Q: A serine at the tip of a helix, right after an aspartate, is the landmark of this site on acyl carrier protein from Campylobacter.

The target sequence is: MSEAQILLSDIGRDDISEQELNLLDDGIIDSVDIIALVAAMQSRYGKDLDAKFLSAENFQSIAALNNMIKNAYGV

The starting minibinder is: SRKERLRENLPLFKKLAGALIEELAEDEEGREEAEEYEEQFDKAFGKIEEADSDEAFAELDDPDLELLDGFFIKLLRAQ

Modelled complex:
Amino acid sequence: MSEAQILLSDIGRDDISEQELNLLDDGIIDSVDIIALVAAMQSRYGKDLDAKFLSAENFQSIAALNNMIKNAYGV
Amino acid sequence: SRKERLRENLPLFKKLAGALIEELAEDEEGREEAEEYEEQFDKAFGKIEEADSDEAFAELDDPDLELLDGFFIKLLRAQ
């Protein structure tokens, strides 16, 4: 499982498919999901997510989430 | 539930919204927009913060939650 898939599972969203490309635009996730993901990231990696990474594009897919995690945390 | 998850993460929600508003305010054009977002932030969070008990928080209705959701998503897209 990728880092994004682990985090989604941690917040109860293991229903989300890797093939989904518009998670936010299609309403599959909402702001409550986004904040839960950020909380899970900060707990898992031990440091705060820099607010510069909070853009709608970064939350549209598992691939985008994994790219953000790599850039923000080096994993 | 969605309400319970919101309440658990409300401090982080407020922190990130504030940081995103501050990033908008870094230039002159963004500063005017950030002031409008600060007003929307107060509107969206005001009723939620007034809910100081489990019972009061449970009485928040869908329009209150949708206002907060819409505000945060709008702020994310402005980045």
């Amino acid at each position: 499982m990728s880092e994004a898939q682990i985090l989604l599972s941690d917040i109860g969203r293991d229903d989300i498919s890797e093939q989904e490309l518009n998670l936010l635009d299609d309403g599959i996730i909402d702001s409550v999901d986004i904040i839960a993901l950020v909380a899970a990231m900060q707990s898992r990696y031990g440091k705060d997510l820099d607010a510069k990474f909070l853009s709608a594009e970064n939350f549209q897919s598992i691939a985008a989430l994994n790219n953000m995690i790599k850039n923000a945390y080096g994993v | 539930s969605r309400k319970e998850r919101l309440r658990e993460n409300l401090p982080l929600f407020k922190k990130l919204a504030g940081a995103l508003i501050e990033e908008l305010a870094e230039d002159e054009e963004g500063r005017e927009e950030a002031e409008e977002y600060e007003e929307q932030f107060d509107k969206a969070f005001g009723k939620i913060e007034e809910a100081d008990s489990d019972e009061a928080f449970a009485e928040l209705d869908d329009p209150d939650l949708e206002l907060l959701d819409g505000f945060f998503i709008k702020l994310l897209r402005a980045q």

How does the binder sit around that serine?

A: All structures and binding effects described here come from computational prediction, not from laboratory measurement. The serine is target S31. The binder's first helix lays N9, L12, F13 and L16 around target I35, with L20 against target L54, while its R2, R5 and K15 form salt bridges to target D30, D33 and D48 respectively. From the binder's third helix, D69 hydrogen bonds to the serine, F72 and I73 rest against it, L76 covers target L54 to A56, and R77 pairs with target D25.

Q: Call the best design so far the reference. Is the R5->V + L20->I + I73->D variant predicted to improve on it?

A: No, it is predicted to be roughly equal. Binder V5 still touches target V32 but cannot pair with D33. Binder I20 keeps target L54, and D73 only grazes target L24. New contacts from binder L76 and Q79 may offset the losses. The starting design remains the reference.

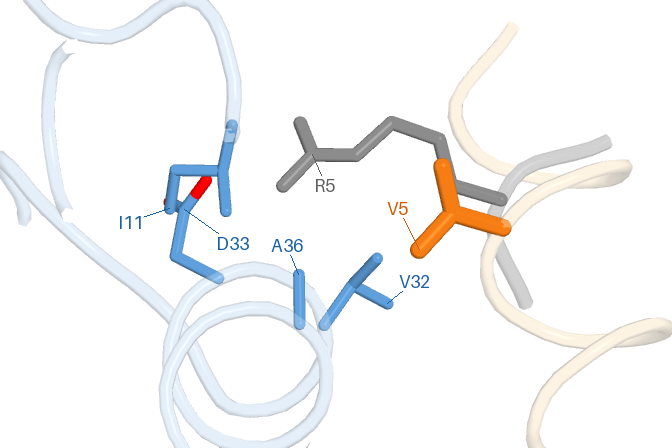
R5->V near target V32 and D33, with the old side chain gray, the new one orange and target residues blue. These views use one predicted model apiece and draw its polar contacts as dashes; the description keeps to bonds found in a majority of the models.

Q: How does R5->A + N9->W + F72->Y change binding?

A: It sharply erodes predicted binding. Binder A5 loses the salt bridge to target D33 and most of its contact with V32. Binder W9 spreads over target I35 and A39, while Y72 keeps the old ring's partners. Since the previous variant tolerates losing that bridge, the shortness of alanine or the bulk of tryptophan may matter more, though neither is isolated.

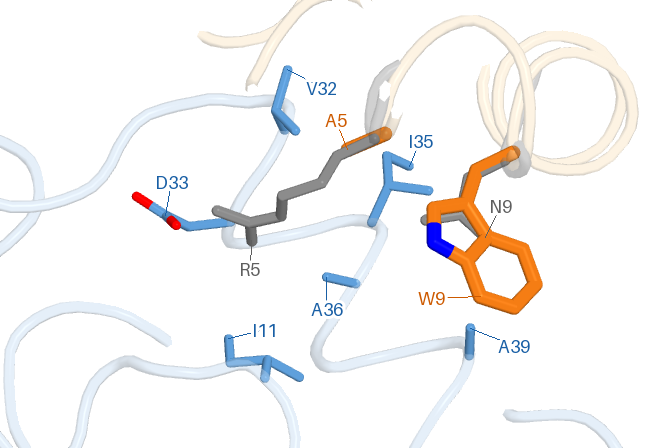
N9->W and R5->A near target V32, D33, I35 and A39.

Q: Is R5->K + F13->Y predicted to be the better binder?

A: Yes, predicted better. Binder K5 keeps arginine's contacts with target V32 and D33 and adds a hydrogen bond to the backbone of target I11. Binder Y13 still lies against target S31 and I35, and now hydrogen bonds to the serine. Binder L6 also meets target V32. Adding polar bonds without sacrificing packing plausibly explains the gain, and both mutations enter the reference.

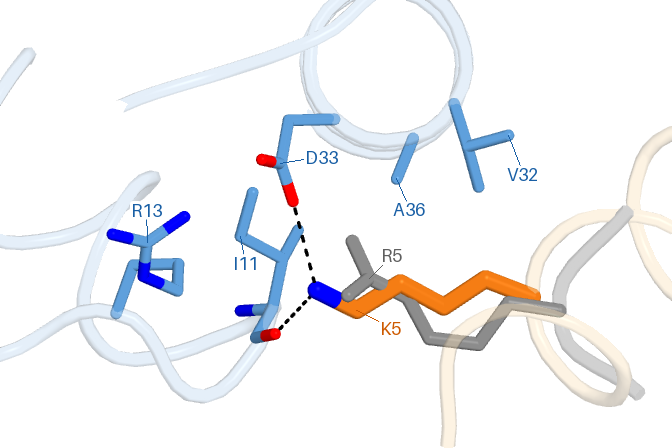
R5->K near target I11, V32 and D33.

Q: Is R2->S + I73->Y expected to be an improvement?

A: No, the prediction is about level, so the reference stands. Binder S2 is too short to hold target V32 and has no charge to pair with D30. Binder Y73 keeps target L24 and trades contact with S31 for a hydrogen bond to D25, which may compensate.

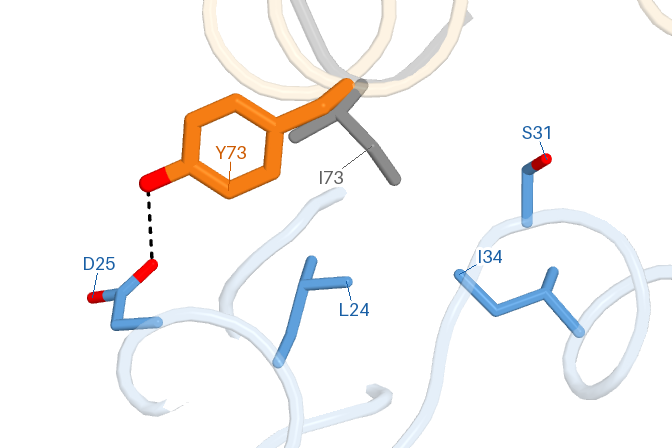
I73->Y near target L24, D25 and S31.

Q: What does L76->N + R77->H do to binding?

A: It weakens modelled binding. Binder N76 hydrogen bonds to the backbone at target L54 and A56 but gives up leucine's packing against L54 and S55. Binder H77 touches target A56 and replaces the salt bridge to D25 with a hydrogen bond. The new bonds apparently do not repay the lost nonpolar cover and charge pairing.

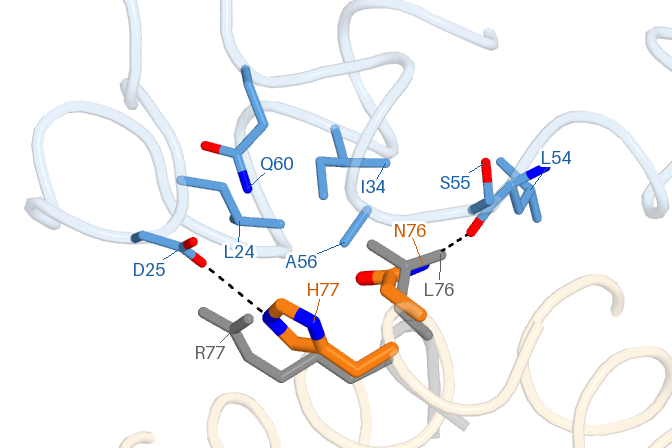
L76->N and R77->H near target D25, L54, S55 and A56.

Q: Does D52->K + A56->S make a better binder?

A: No, it is predicted comparable and is not kept. Binder position 52 lies in the second helix and 56 in a loop, and neither has a lasting contact with the target before or after.

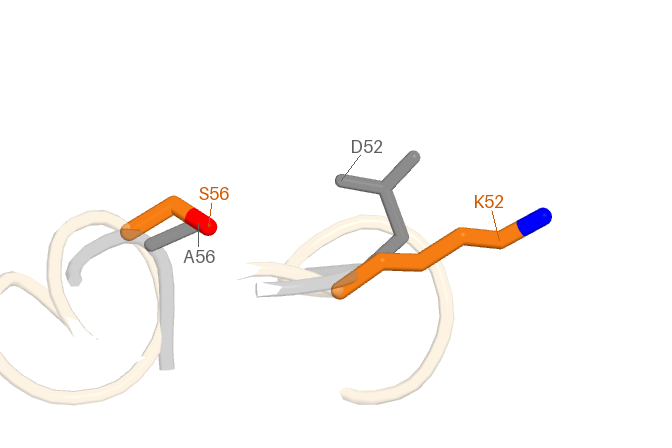
D52->K and A56->S, with no target residue close enough to draw.

Q: Would L6->I + D69->I + I73->F improve on the reference?

A: No, it is a predicted step backward. Binder I69 removes a negative charge near target D30 and touches V32, but only its backbone can bond to S31. Binder I6 keeps target V32, while F73 keeps target L24 and leaves S31. Although binder Y13 gains bonds to the target backbone, K5 loses its bridge to target D33. The lost polar contacts may outweigh the relief from repulsion.

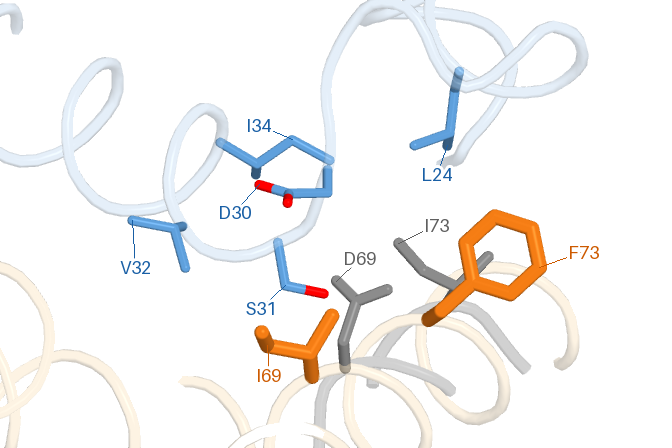
D69->I and I73->F near target L24, D30, S31 and V32.

Q: Briefly, how does R2->Y + K5->W affect binding?

A: Predicted binding falls steeply. Both rings reach target V32, and binder W5 also covers target I35 and A36, but the salt bridges to target D30 and D33 vanish, as does the bond to I11. Binder L6, N9 and L12 lose packing too. This acidic patch seems to prefer some positive charge to added aromatic surface.

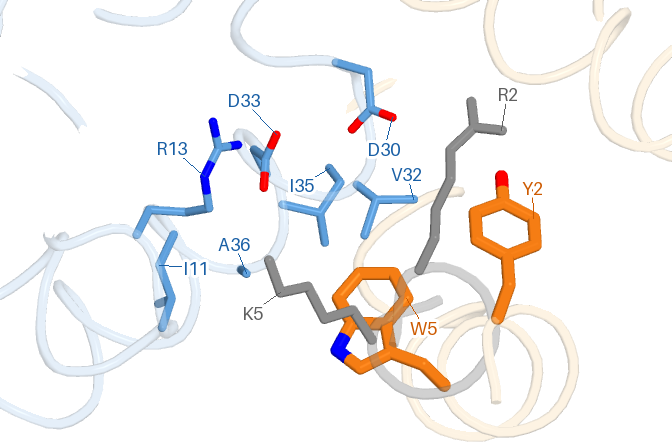
K5->W and R2->Y near target D30, V32, D33 and A36.

Q: Is L6->Y + L12->K the stronger binder?

A: No, predicted far worse. Binder Y6 still meets target V32, but K12 retains only I35 from the target patch of I35, V38 and A39. Binder K5 also loses its bond to target I11. Placing a charge on that nonpolar patch is a likely cost, though the tyrosine may contribute.

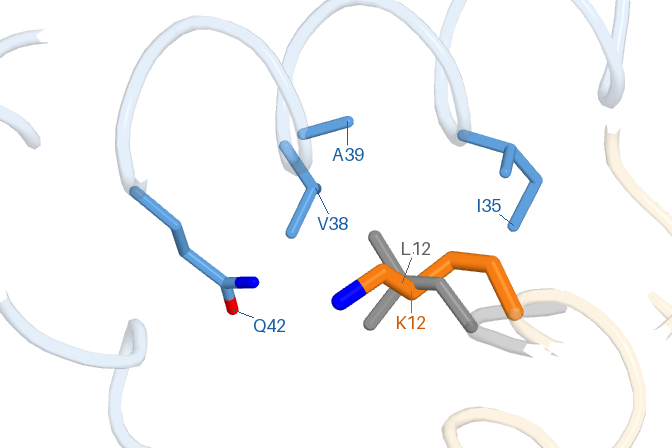
L12->K near target I35, V38, A39 and Q42.

Q: Is K15->T + L16->G predicted to be an advance?

A: No, it comes out roughly equal, leaving the reference unchanged. Binder T15 drops the salt bridge to target D48, and G16 loses target I35 and V38 and scarcely reaches L54. Binder K5 and Y13 pick up packing elsewhere, but the contacts do not really explain why so much can go.

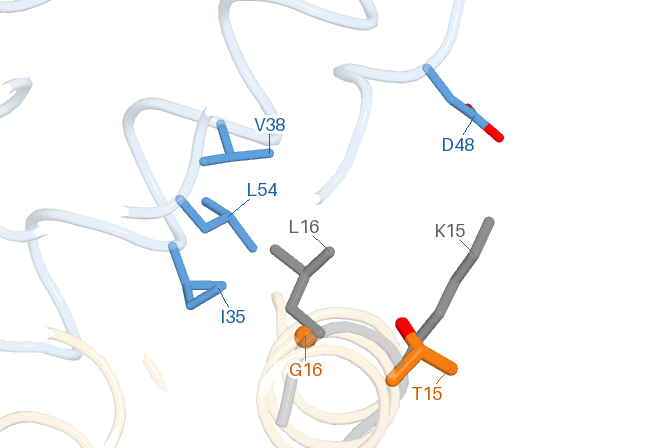
L16->G and K15->T near target I35, V38, D48 and L54.

Q: How does binding respond to E33->L + A78->L?

A: It gets a predicted boost, and this variant becomes the reference. Binder positions 33 and 78, in the second and third helices, make no steady target contact in either form. However, binder L76 gains a backbone hydrogen bond with target A56, and binder Q79 bonds to the backbone of target A51 and leans on L54. The leucines may act indirectly by settling the end of the third helix.

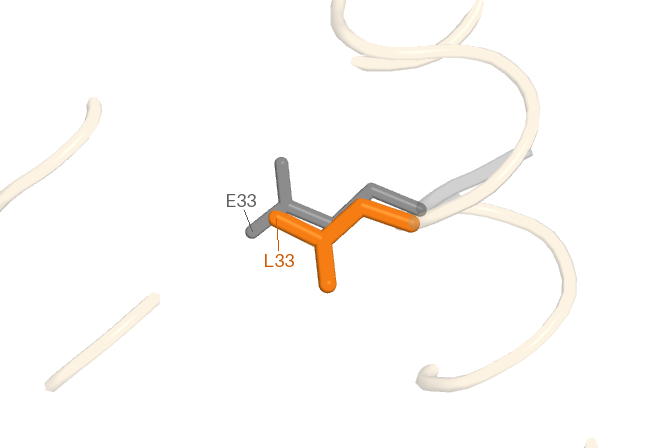
E33->L, with no target residue near enough to show.

Q: Does L12->K + F72->E + L76->F bind better?

A: No, it is predicted to be much worse. In the reference, binder L12 and F72 both cover target I35, and L76 lies against target L54 and A56. The variant cannot be placed reliably on the target, so its contacts are unknown. Introducing charges into a largely nonpolar interface is a plausible cause.

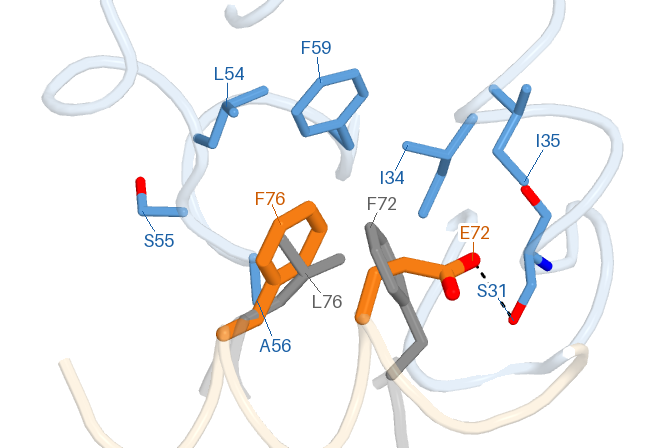
L76->F and F72->E with target S31, I35, L54 and A56.

Q: Is Y13->D + L16->Y an improvement?

A: No, it is modelled as about equal and is not adopted. Binder D13 keeps target I35 but loses S31. Binder Y16 leaves target I35, keeps V38 and L54, reaches L49 and A51, and hydrogen bonds to Q42 and the L49 backbone. A gain at one position may balance a loss at the other.

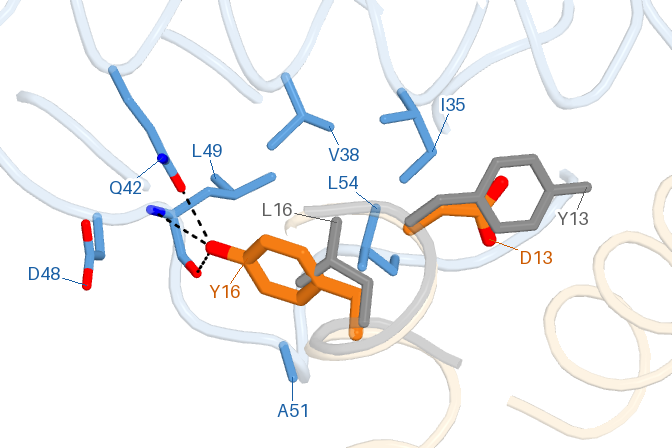
L16->Y and Y13->D near target I35, Q42, L49 and A51.

Q: What is the effect of Y37->W + D54->A?

A: It erodes computed binding. Both positions are in the binder's second helix and have no stable target contact before or after, so the interface offers no explanation. An effect on the binder's own fold is possible.

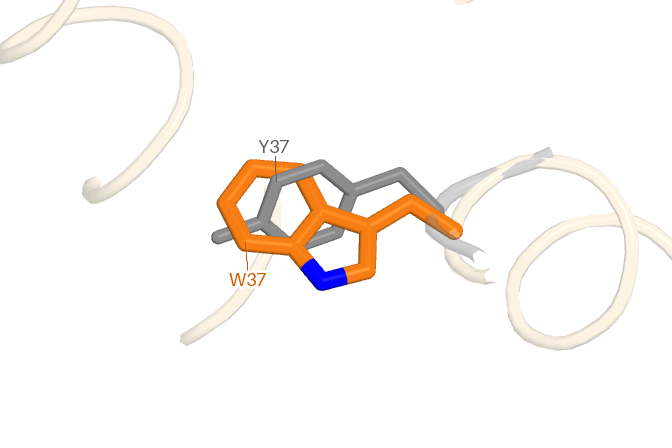
Y37->W, with no target residue within drawing range.

Q: Is R2->I + K5->M + N9->S the better binder here?

A: No, predicted far worse. Binder I2 leaves the target, M5 keeps only target V32, and S9 merely brushes target I35, which binder L16 also loses. As with the aromatic pair earlier, the bridges to target D30 and D33 disappear together, supporting the idea that this patch needs a positive partner.

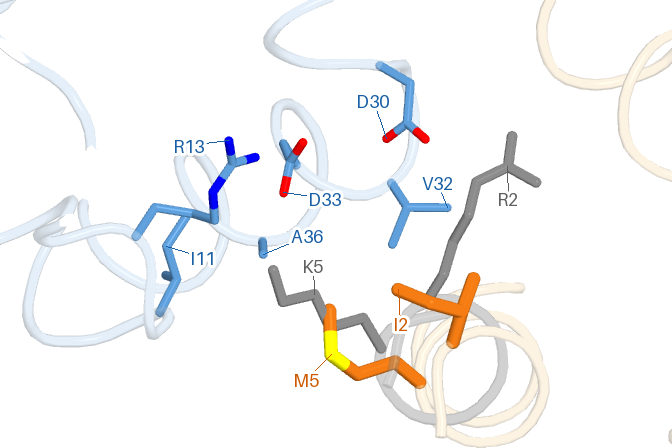
K5->M and R2->I near target I11, D30, V32 and D33.

Q: Does E23->S + A44->L + E55->G improve on the reference?

A: Yes, it is a predicted improvement, and all three mutations are carried forward. Binder E23, in the first helix, only skims target A51, and S23 has no steady contact. Binder positions 44, in the second helix, and 55, in a loop, stay off the target. Binder Q79 even loses its hold on target A51 and L54, so the contacts leave this gain unexplained.

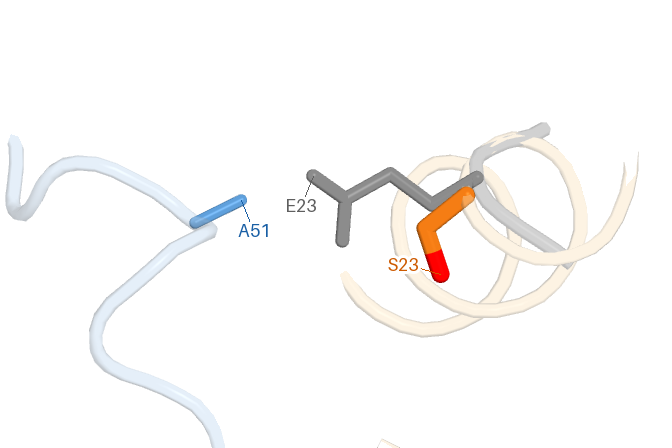
E23->S near target A51.

Q: How does A19->Q + K43->E + A51->K alter binding?

A: It lowers predicted binding. Binder Q19, in the first helix, sits against target A51, which alanine hardly reaches. Binder E43 and K51, in the second helix, remain out of contact. Elsewhere, binder Y13 loses its bond and packing with target S31, and L6 comes off target V32. Those indirect losses may account for the decline.

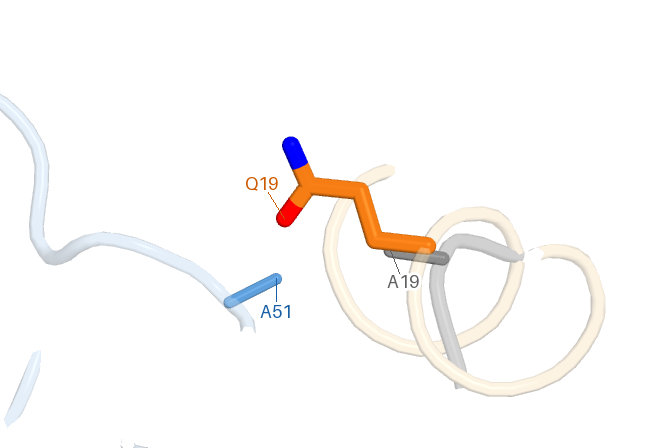
A19->Q near target A51.

Q: Is E4->K + E26->K + L60->V expected to bind better?

A: No, predicted comparable, so the reference holds. Binder position 4, in the first helix, and loop positions 26 and 60 do not engage the target either way. Binder Y13 adds contact with target V32, without evident benefit.

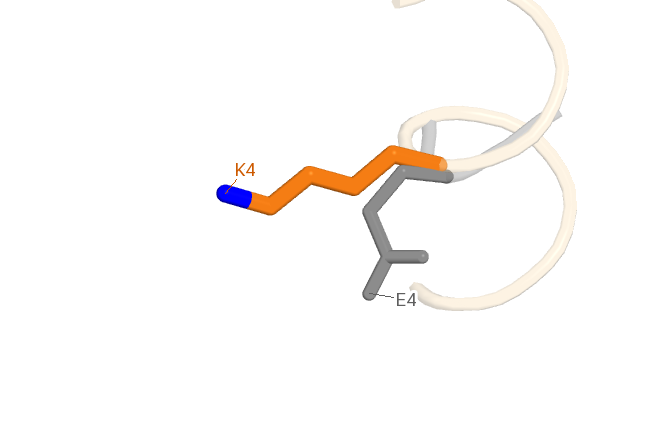
E4->K, with no target residue close enough to appear.

Q: Is A19->Q + A56->K a step forward?

A: No, the prediction is roughly equal, and it is not kept. Binder Q19 again rests on target A51, loop residue K56 stays clear, and binder K5 picks up target A36. This suggests that the earlier decline with Q19 owes more to its companion mutations.

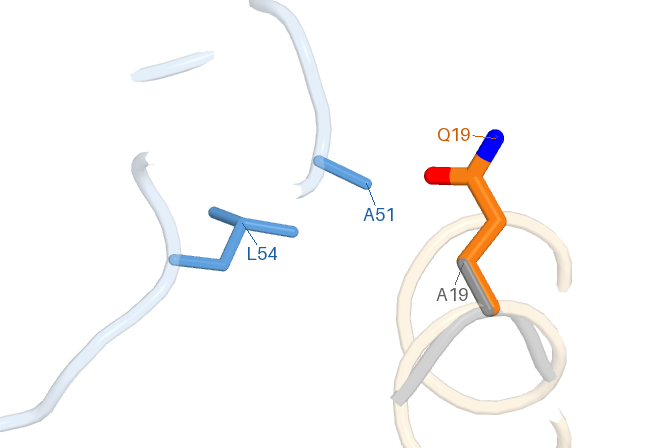
A19->Q near target A51 and L54.

Q: Which design comes out best overall?

A: The one carrying R5->K + F13->Y + E23->S + E33->L + A44->L + E55->G + A78->L. It is predicted to bind far better than the start, with a confidently modelled interface.

Its sequence is: SRKEKLRENLPLYKKLAGALIESLAEDEEGRELAEEYEEQFDKLFGKIEEADSDGAFAELDDPDLELLDGFFIKLLRLQ

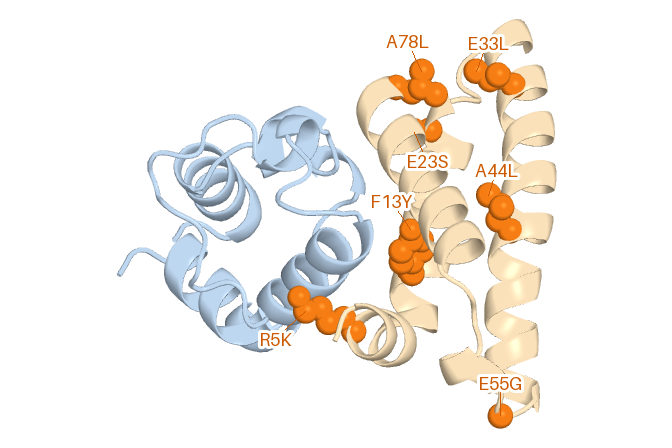
The final complex, with the target pale blue, the binder pale orange and side chains that differ from the start as orange spheres.

Q: What does this target want from a binder?

A: The predictions favor a nonpolar center bordered by matched polar groups. They favor leucine at binder 12 over target I35, V38 and A39, phenylalanine at 72 beside it, and leucine at 76 against target L54 to A56. Around target S31 they favor hydrogen bonding side chains, binder Y13 and D69. Target D30, D33 and D25 suit positive partners, binder R2, K5 and R77.

They disfavor variants that put lysine at binder 12, remove the positive charges at 2 and 5 together, or replace N9, D69, F72 or L76, although each of these comes with other mutations. Binder positions 15, 16, 20 and 73 appear more forgiving. Positions off the interface also deserve attention, since the favored combinations include leucines at binder 33, 44 and 78, perhaps supporting the helices that present the binding face.